# Side-chain requirements for a nanobody against a halobacterial RidA protein

A glutamate projecting from a helix distinguishes this site on a RidA family protein from Halobacteria. Other acidic residues lie along the same helix and in nearby loops, interspersed with nonpolar surface. All structures and binding effects described here are computational estimates, and none has been tested by experiment.

Target sequence: MRQIETSEVAPSSAPLSQAIVEGDLVFASGQIPREPDGTIITGDIKEQTAQVMENLSSILEESGSSLDNVIKSTVFLTDTEHFDGFNDMYAKYMNEPYPARSAFIVASLARTEIDVEVEVIAKIDE

Starting nanobody sequence: QVQLQESGGGLVQAGGSLRLSCAASGNIFFINYMGWYRQAPGKEREFVAAITKRGVTWYADSVKGRFTISRDNAKNTVYLQMNSLKPEDTAVYYCASGFRTYWGQGTQVTVSS

Numbering is sequential along each chain and follows no antibody scheme. The glutamate is target Glu54, which initially meets Thr52 and Arg54 in the binder's second complementarity-determining region (CDR2). CDR1 reaches target Pro36 and Gln51, while CDR3 lies against target Ile41 and Glu47. Each trial applies script-chosen mutations to the running best, beginning with the starting nanobody.

## 1. W58I

Scoring W58I suggests poorer binding to the target. In CDR2, Trp58 rests against target Lys46, Glu47, Ala50 and Met89, whereas the isoleucine variant cannot be placed reliably. A small branched side chain probably cannot cover the surface spanned by the indole ring. Tryptophan stays.

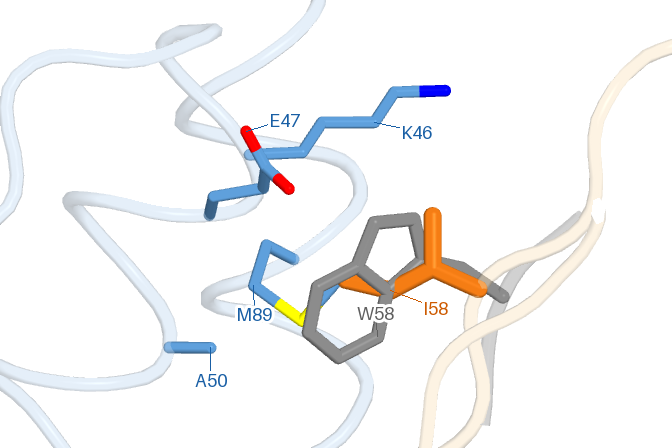
W58I beside target Lys46, Glu47, Ala50 and Met89, with the old side chain gray, the new one orange and target residues blue. These views use one predicted model apiece and draw its polar contacts as dashes; the discussion ignores those that don't recur across predictions.

## 2. F30L

F30L is predicted to leave the binder about as potent as the running best. This CDR1 residue trades the ring's contact with target Pro36 for leucine packing against target Asp37. One modest loop contact may substitute for another, and the mutation is not adopted.

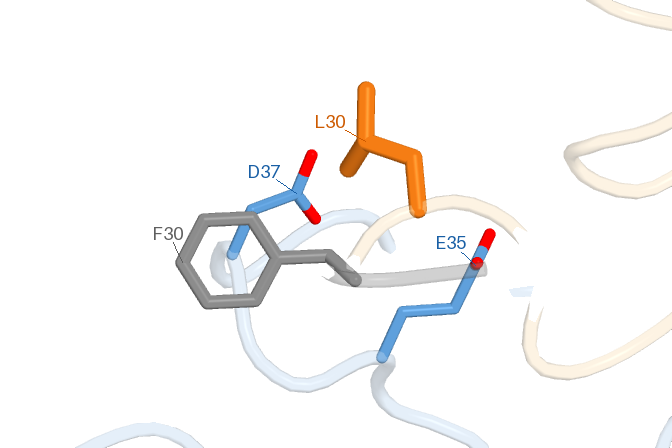
F30L near target Glu35 and Asp37, with the old binder laid onto the new pose.

## 3. T52K

The computed verdict on T52K is strongly detrimental. Thr52 in CDR2 touches and hydrogen-bonds to target Glu54, but the lysine variant has no dependable pose. Although lysine complements the glutamate's charge, its long, charged side chain may be difficult to accommodate here. Threonine is retained.

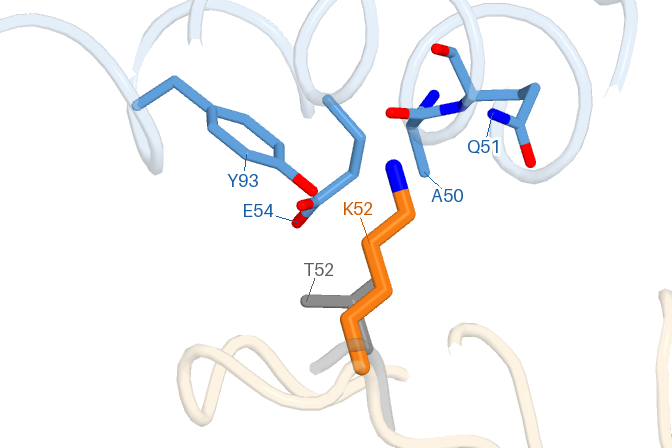
T52K laid onto the earlier design's pose, with target Ala50, Gln51, Glu54 and Tyr93.

## 4. K53Y+G98L

Modelling K53Y+G98L suggests much poorer binding. The pair removes the salt bridge from CDR2 Lys53 to target Glu8 and adds bulk at CDR3 Gly98, which only grazes target Glu35 and Ile41. No convincing complex emerges. Lost charge pairing, crowding or both could be responsible, and neither mutation is kept.

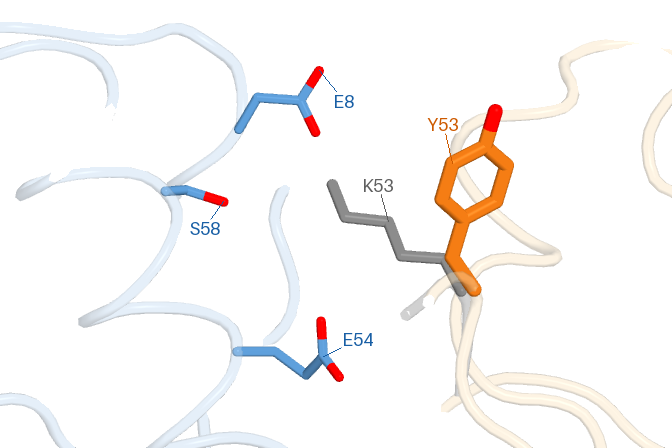
K53Y laid onto the earlier design's pose, with target Glu8, Glu54 and Ser58.

## 5. V56H

V56H is expected to render the binder far less potent at binding the target. Val56 in CDR2 nestles against target Lys92 and Tyr93; with histidine, the binder's placement becomes uncertain. The larger, more polar ring plausibly fits this surface poorly, and valine remains.

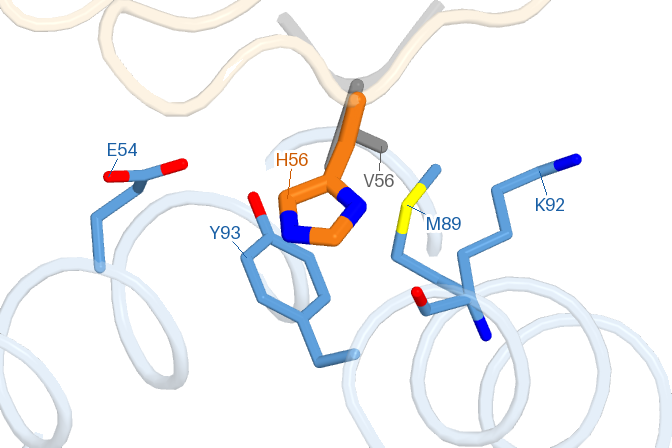
V56H among target Glu54, Met89, Lys92 and Tyr93.

## 6. F99Y

The F99Y variant is predicted to be beneficial. Phe99 in CDR3 lies against target Ile41 and Glu47. Tyrosine keeps the Ile41 contact and extends onto target Thr42 and Gly43, hydrogen-bonding to the former and to the backbone of the latter. Binder Phe30 also gains contact with target Ser7. The hydroxyl appears to add polar anchoring to aromatic packing, and this variant becomes the running best.

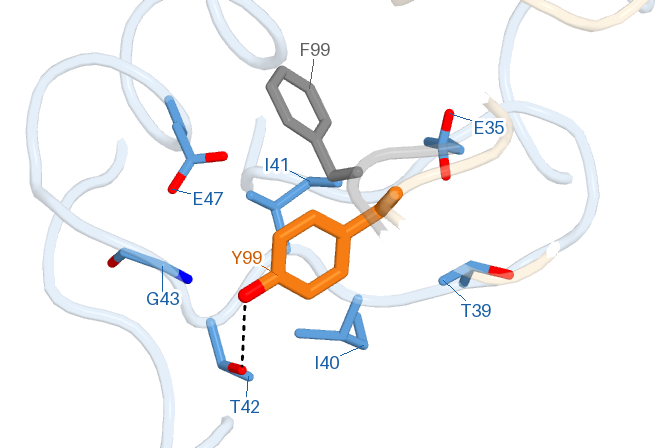
F99Y with target residues including Ile41, Thr42, Gly43 and Glu47.

## 7. G98N

Scoring G98N points to much better binding. Where glycine scarcely reaches target Glu35, the asparagine forms a hydrogen bond, consistent with an amide donating to a carboxylate. Neighbouring binder Tyr99 loses its bond to the target Gly43 backbone but settles against target Glu35 and Glu47, and the backbone of binder Arg54 gains a bond to target Glu54. The benefit may therefore include a wider adjustment of the interface. G98N is carried forward with F99Y.

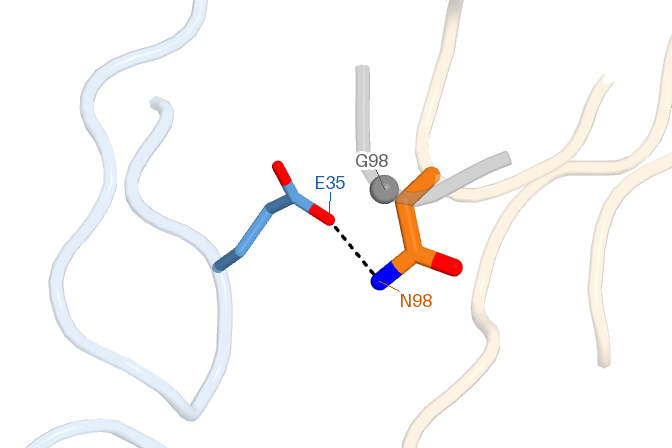
G98N beside target Glu35.

## 8. I31S

I31S is predicted to make binding far weaker than in the running best. Ile31 in CDR1 has no persistent target contact, and serine merely brushes target Glu35. Binder Asn32, Tyr33 and Tyr99 gain hydrogen bonds, yet Tyr99 loses its packing against target Glu35 and Glu47, and the binder Arg54 backbone loses its bond to target Glu54. Isoleucine, which is retained, may support the binding loops indirectly.

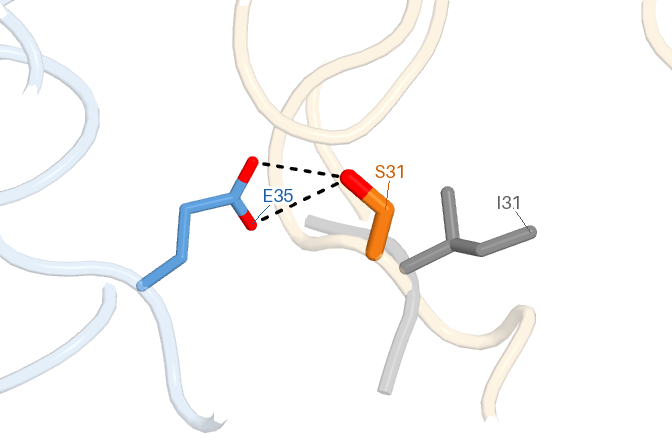
I31S near target Glu35.

## 9. Y99H+R100H

The modelled effect of Y99H+R100H is strongly detrimental. In the running best, Tyr99 contacts target Glu35, Ile41, Glu47 and Gln51 and hydrogen-bonds to Gln51. His99 lacks that bond, although it lies against target Ile41, Gly43 and Glu47 and bonds through its backbone to Glu35. Binder Arg100's salt bridge to Glu47 gives way to a marginal contact, as expected for a shorter, mostly neutral histidine. Either CDR3 loss could matter, and both mutations are discarded.

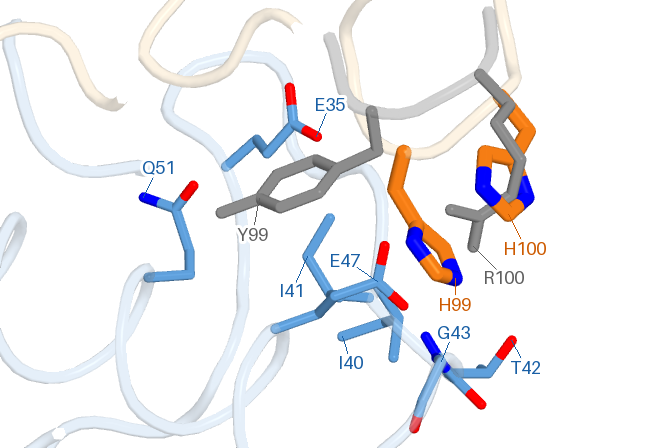
Y99H+R100H with target residues including Glu35, Ile41, Gly43, Glu47 and Gln51.

## 10. N98H

The calculation for N98H suggests much poorer binding. Histidine still touches target Glu35, but the asparagine's hydrogen bond disappears. This position seems to need a compact, well-aligned donor more than additional bulk, so binder Asn98 stays.

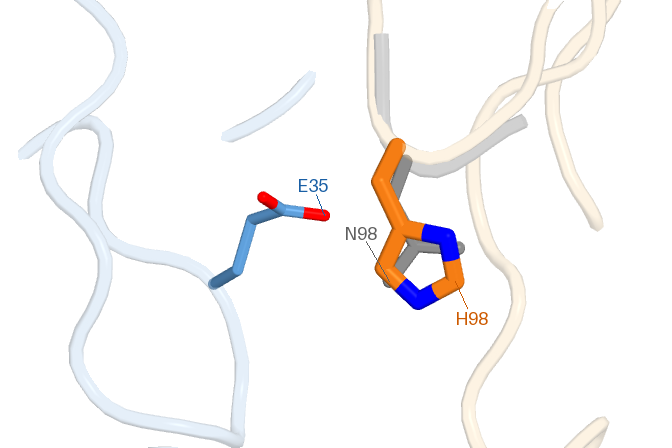
N98H beside target Glu35.

## 11. T57A+Y99F

T57A+Y99F is expected to leave the binder far less potent. The backbone hydrogen bond from CDR2 Thr57 to target Lys92 is lost, while binder Phe99 keeps only target Ile41 and Glu47 as partners. Binder Tyr33 gains contacts with target Ala50 and Gln51, but bonds from binder Thr52 to target Tyr93 and from the binder Arg54 backbone to target Glu54 disappear. This trial cannot apportion the effect, and the pair is dropped.

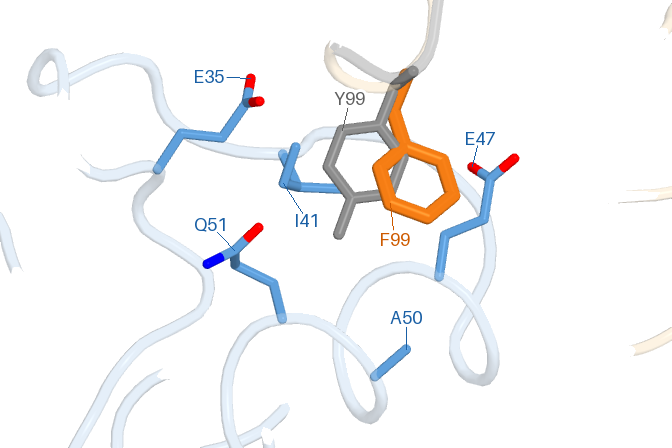
Y99F among target Glu35, Ile41, Glu47, Ala50 and Gln51.

## 12. K53E+R54N

The computed verdict on K53E+R54N is severely detrimental. Binder Lys53 pairs with target Glu8, while binder Arg54 forms salt bridges to target Glu54 and Glu61 and hydrogen bonds to target Ser57 and Ser58. The variant finds no reliable placement. Removing both positive charges and adding a negative one probably sets CDR2 against this acidic surface. The running best is unchanged.

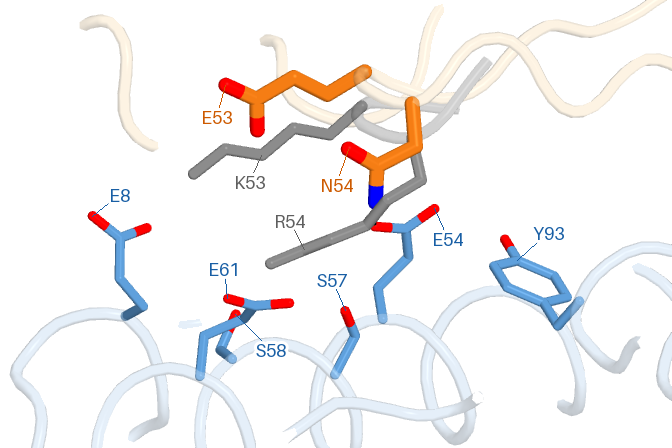
K53E+R54N with target residues including Glu8, Glu54, Ser57, Ser58 and Glu61.

## 13. Y33N+T52M

Scoring Y33N+T52M suggests better binding. In CDR1, Tyr33 only skims target Glu47, and asparagine makes no lasting contact. In CDR2, methionine gives up threonine's hydrogen bonds to target Glu54 and Tyr93 but packs against target Ala50 as well as Glu54. Binder Trp58 loses contact with target Lys46. Nonpolar coverage of Ala50 may outweigh these losses, although removing the tyrosine could also contribute. Both mutations enter the running best.

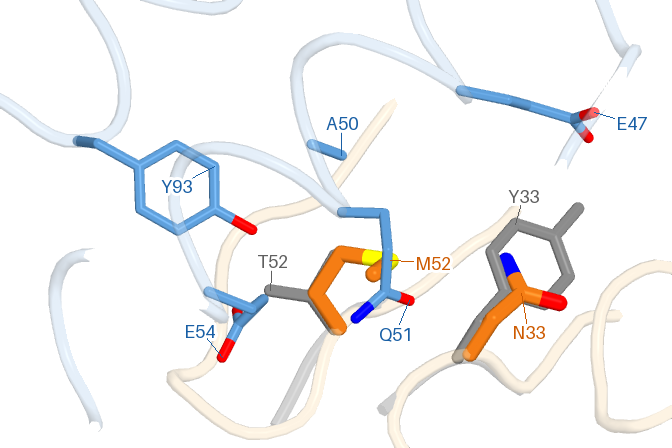
Y33N+T52M with target Glu47, Ala50, Gln51, Glu54 and Tyr93.

## 14. K53Q+R54Y

K53Q+R54Y is predicted to render the binder less potent. Binder Gln53 hardly reaches target Glu8 or Glu54. Binder Tyr54 preserves packing against target Glu54 and Ser57 and hydrogen-bonds to target Glu8 and Ser58, but the salt bridges to Glu8, Glu54 and Glu61 are gone. Neutral polar contacts apparently replace charge pairing only in part, and the basic residues are retained.

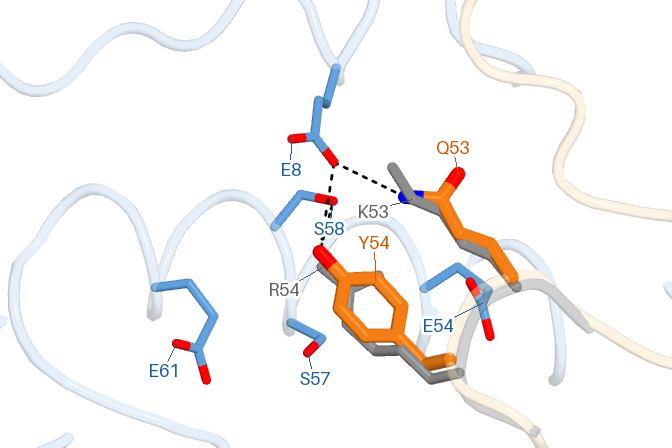
K53Q+R54Y with target Glu8, Glu54, Ser57, Ser58 and Glu61.

## 15. T57N

The T57N variant is computed to be essentially inconsequential. Both residues hydrogen-bond to target Lys92 through the binder backbone, which may explain the tolerance. The bond's earlier loss in T57A+Y99F cautions against assuming that any side chain would serve. Threonine stays.

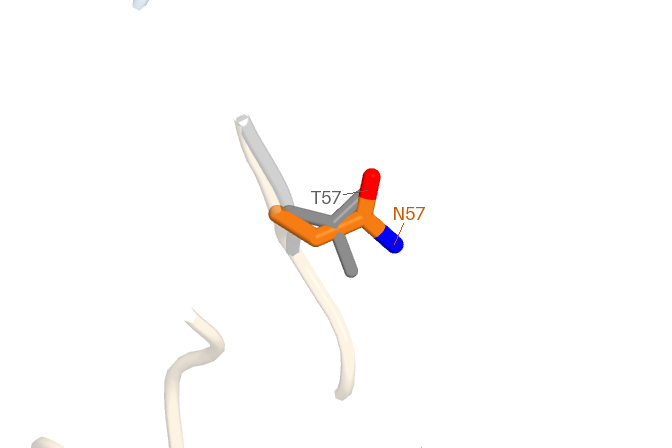
T57N, with no target residue close enough to be drawn.

## 16. Y99V

Modelling Y99V indicates much poorer binding. Valine retains contact with target Ile41 but loses tyrosine's packing against target Glu35, Glu47 and Gln51, along with the Gln51 hydrogen bond. It is probably too short to span this patch. New contacts from binder Asn32 to target Pro36 and binder Asn98 to target Glu35 do not compensate, and the mutation is rejected.

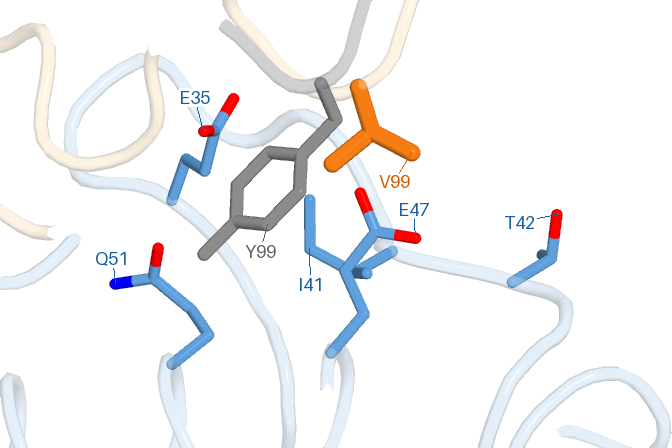
Y99V among target Glu35, Ile41, Thr42, Glu47 and Gln51.

## 17. Y99F

Y99F alone is expected to make the binder far less potent. The ring still meets target Ile41 and Glu47, but no longer touches target Glu35 or bonds to target Gln51. Binder Asn32 shifts from Gln51 to target Pro36, and binder Asn98 gains packing against Glu35. Because only the hydroxyl is removed, this trial isolates its importance, plausibly as a polar anchor for the ring. Tyrosine remains.

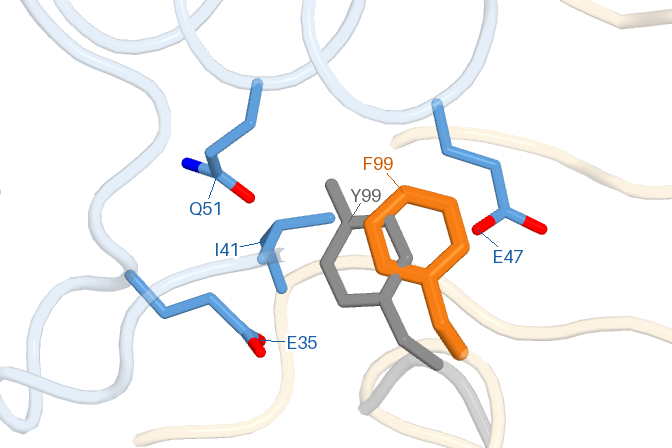
Y99F with target Glu35, Ile41, Glu47 and Gln51.

## 18. M52L

The predicted effect of M52L is detrimental. Leucine and methionine both lie against target Ala50 and Glu54, so the contacts do not explain the difference. The flexible, unbranched methionine may fit more closely, and it is kept.

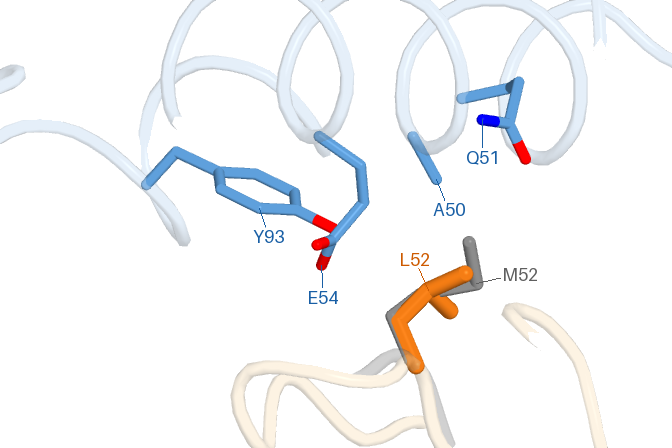
M52L among target Ala50, Gln51, Glu54 and Tyr93.

## The resulting design and the target's preferences

The overall best design carries Y33N+T52M+G98N+F99Y. It is predicted to bind far better than the starting nanobody, and its interface is modelled with confidence.

Final nanobody sequence: QVQLQESGGGLVQAGGSLRLSCAASGNIFFINNMGWYRQAPGKEREFVAAIMKRGVTWYADSVKGRFTISRDNAKNTVYLQMNSLKPEDTAVYYCASNYRTYWGQGTQVTVSS

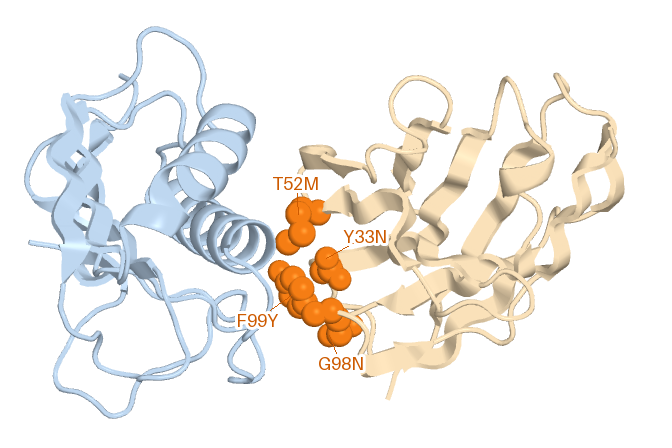
The whole final complex, with the target pale blue, the binder pale orange and side chains that differ from the start as orange spheres.

In CDR2, the predictions favor positive charge beside nonpolar packing. Binder Lys53 and Arg54 together engage target Glu8, Glu54 and Glu61. Compact Val56 suits target Lys92 and Tyr93, and the broad ring of Trp58 covers target Glu47, Ala50 and Met89. Binder position 52 prefers methionine to leucine, although its advantage over threonine is seen only alongside Y33N. Position 57 accepts threonine or asparagine with its backbone bond intact.

In CDR3, the predictions favor a small hydrogen-bond donor, Asn98, facing target Glu35, and a hydroxyl-bearing ring, Tyr99, spanning target Ile41 and Gln51. Binder Arg100 supplies a salt bridge to target Glu47, though its contribution is never isolated. In CDR1, position 30 tolerates leucine, whereas Ile31 is preferred to serine despite lacking a steady contact.

The changes to avoid, on these predictions, are neutralizing or reversing the basic CDR2 pair, shrinking the aromatics at binder positions 58 and 99, and placing lysine at 52 or histidine at 56 or 98. Even on this acidic surface, added charge or hydrogen bonding appears useful only where the surrounding packing can accommodate it.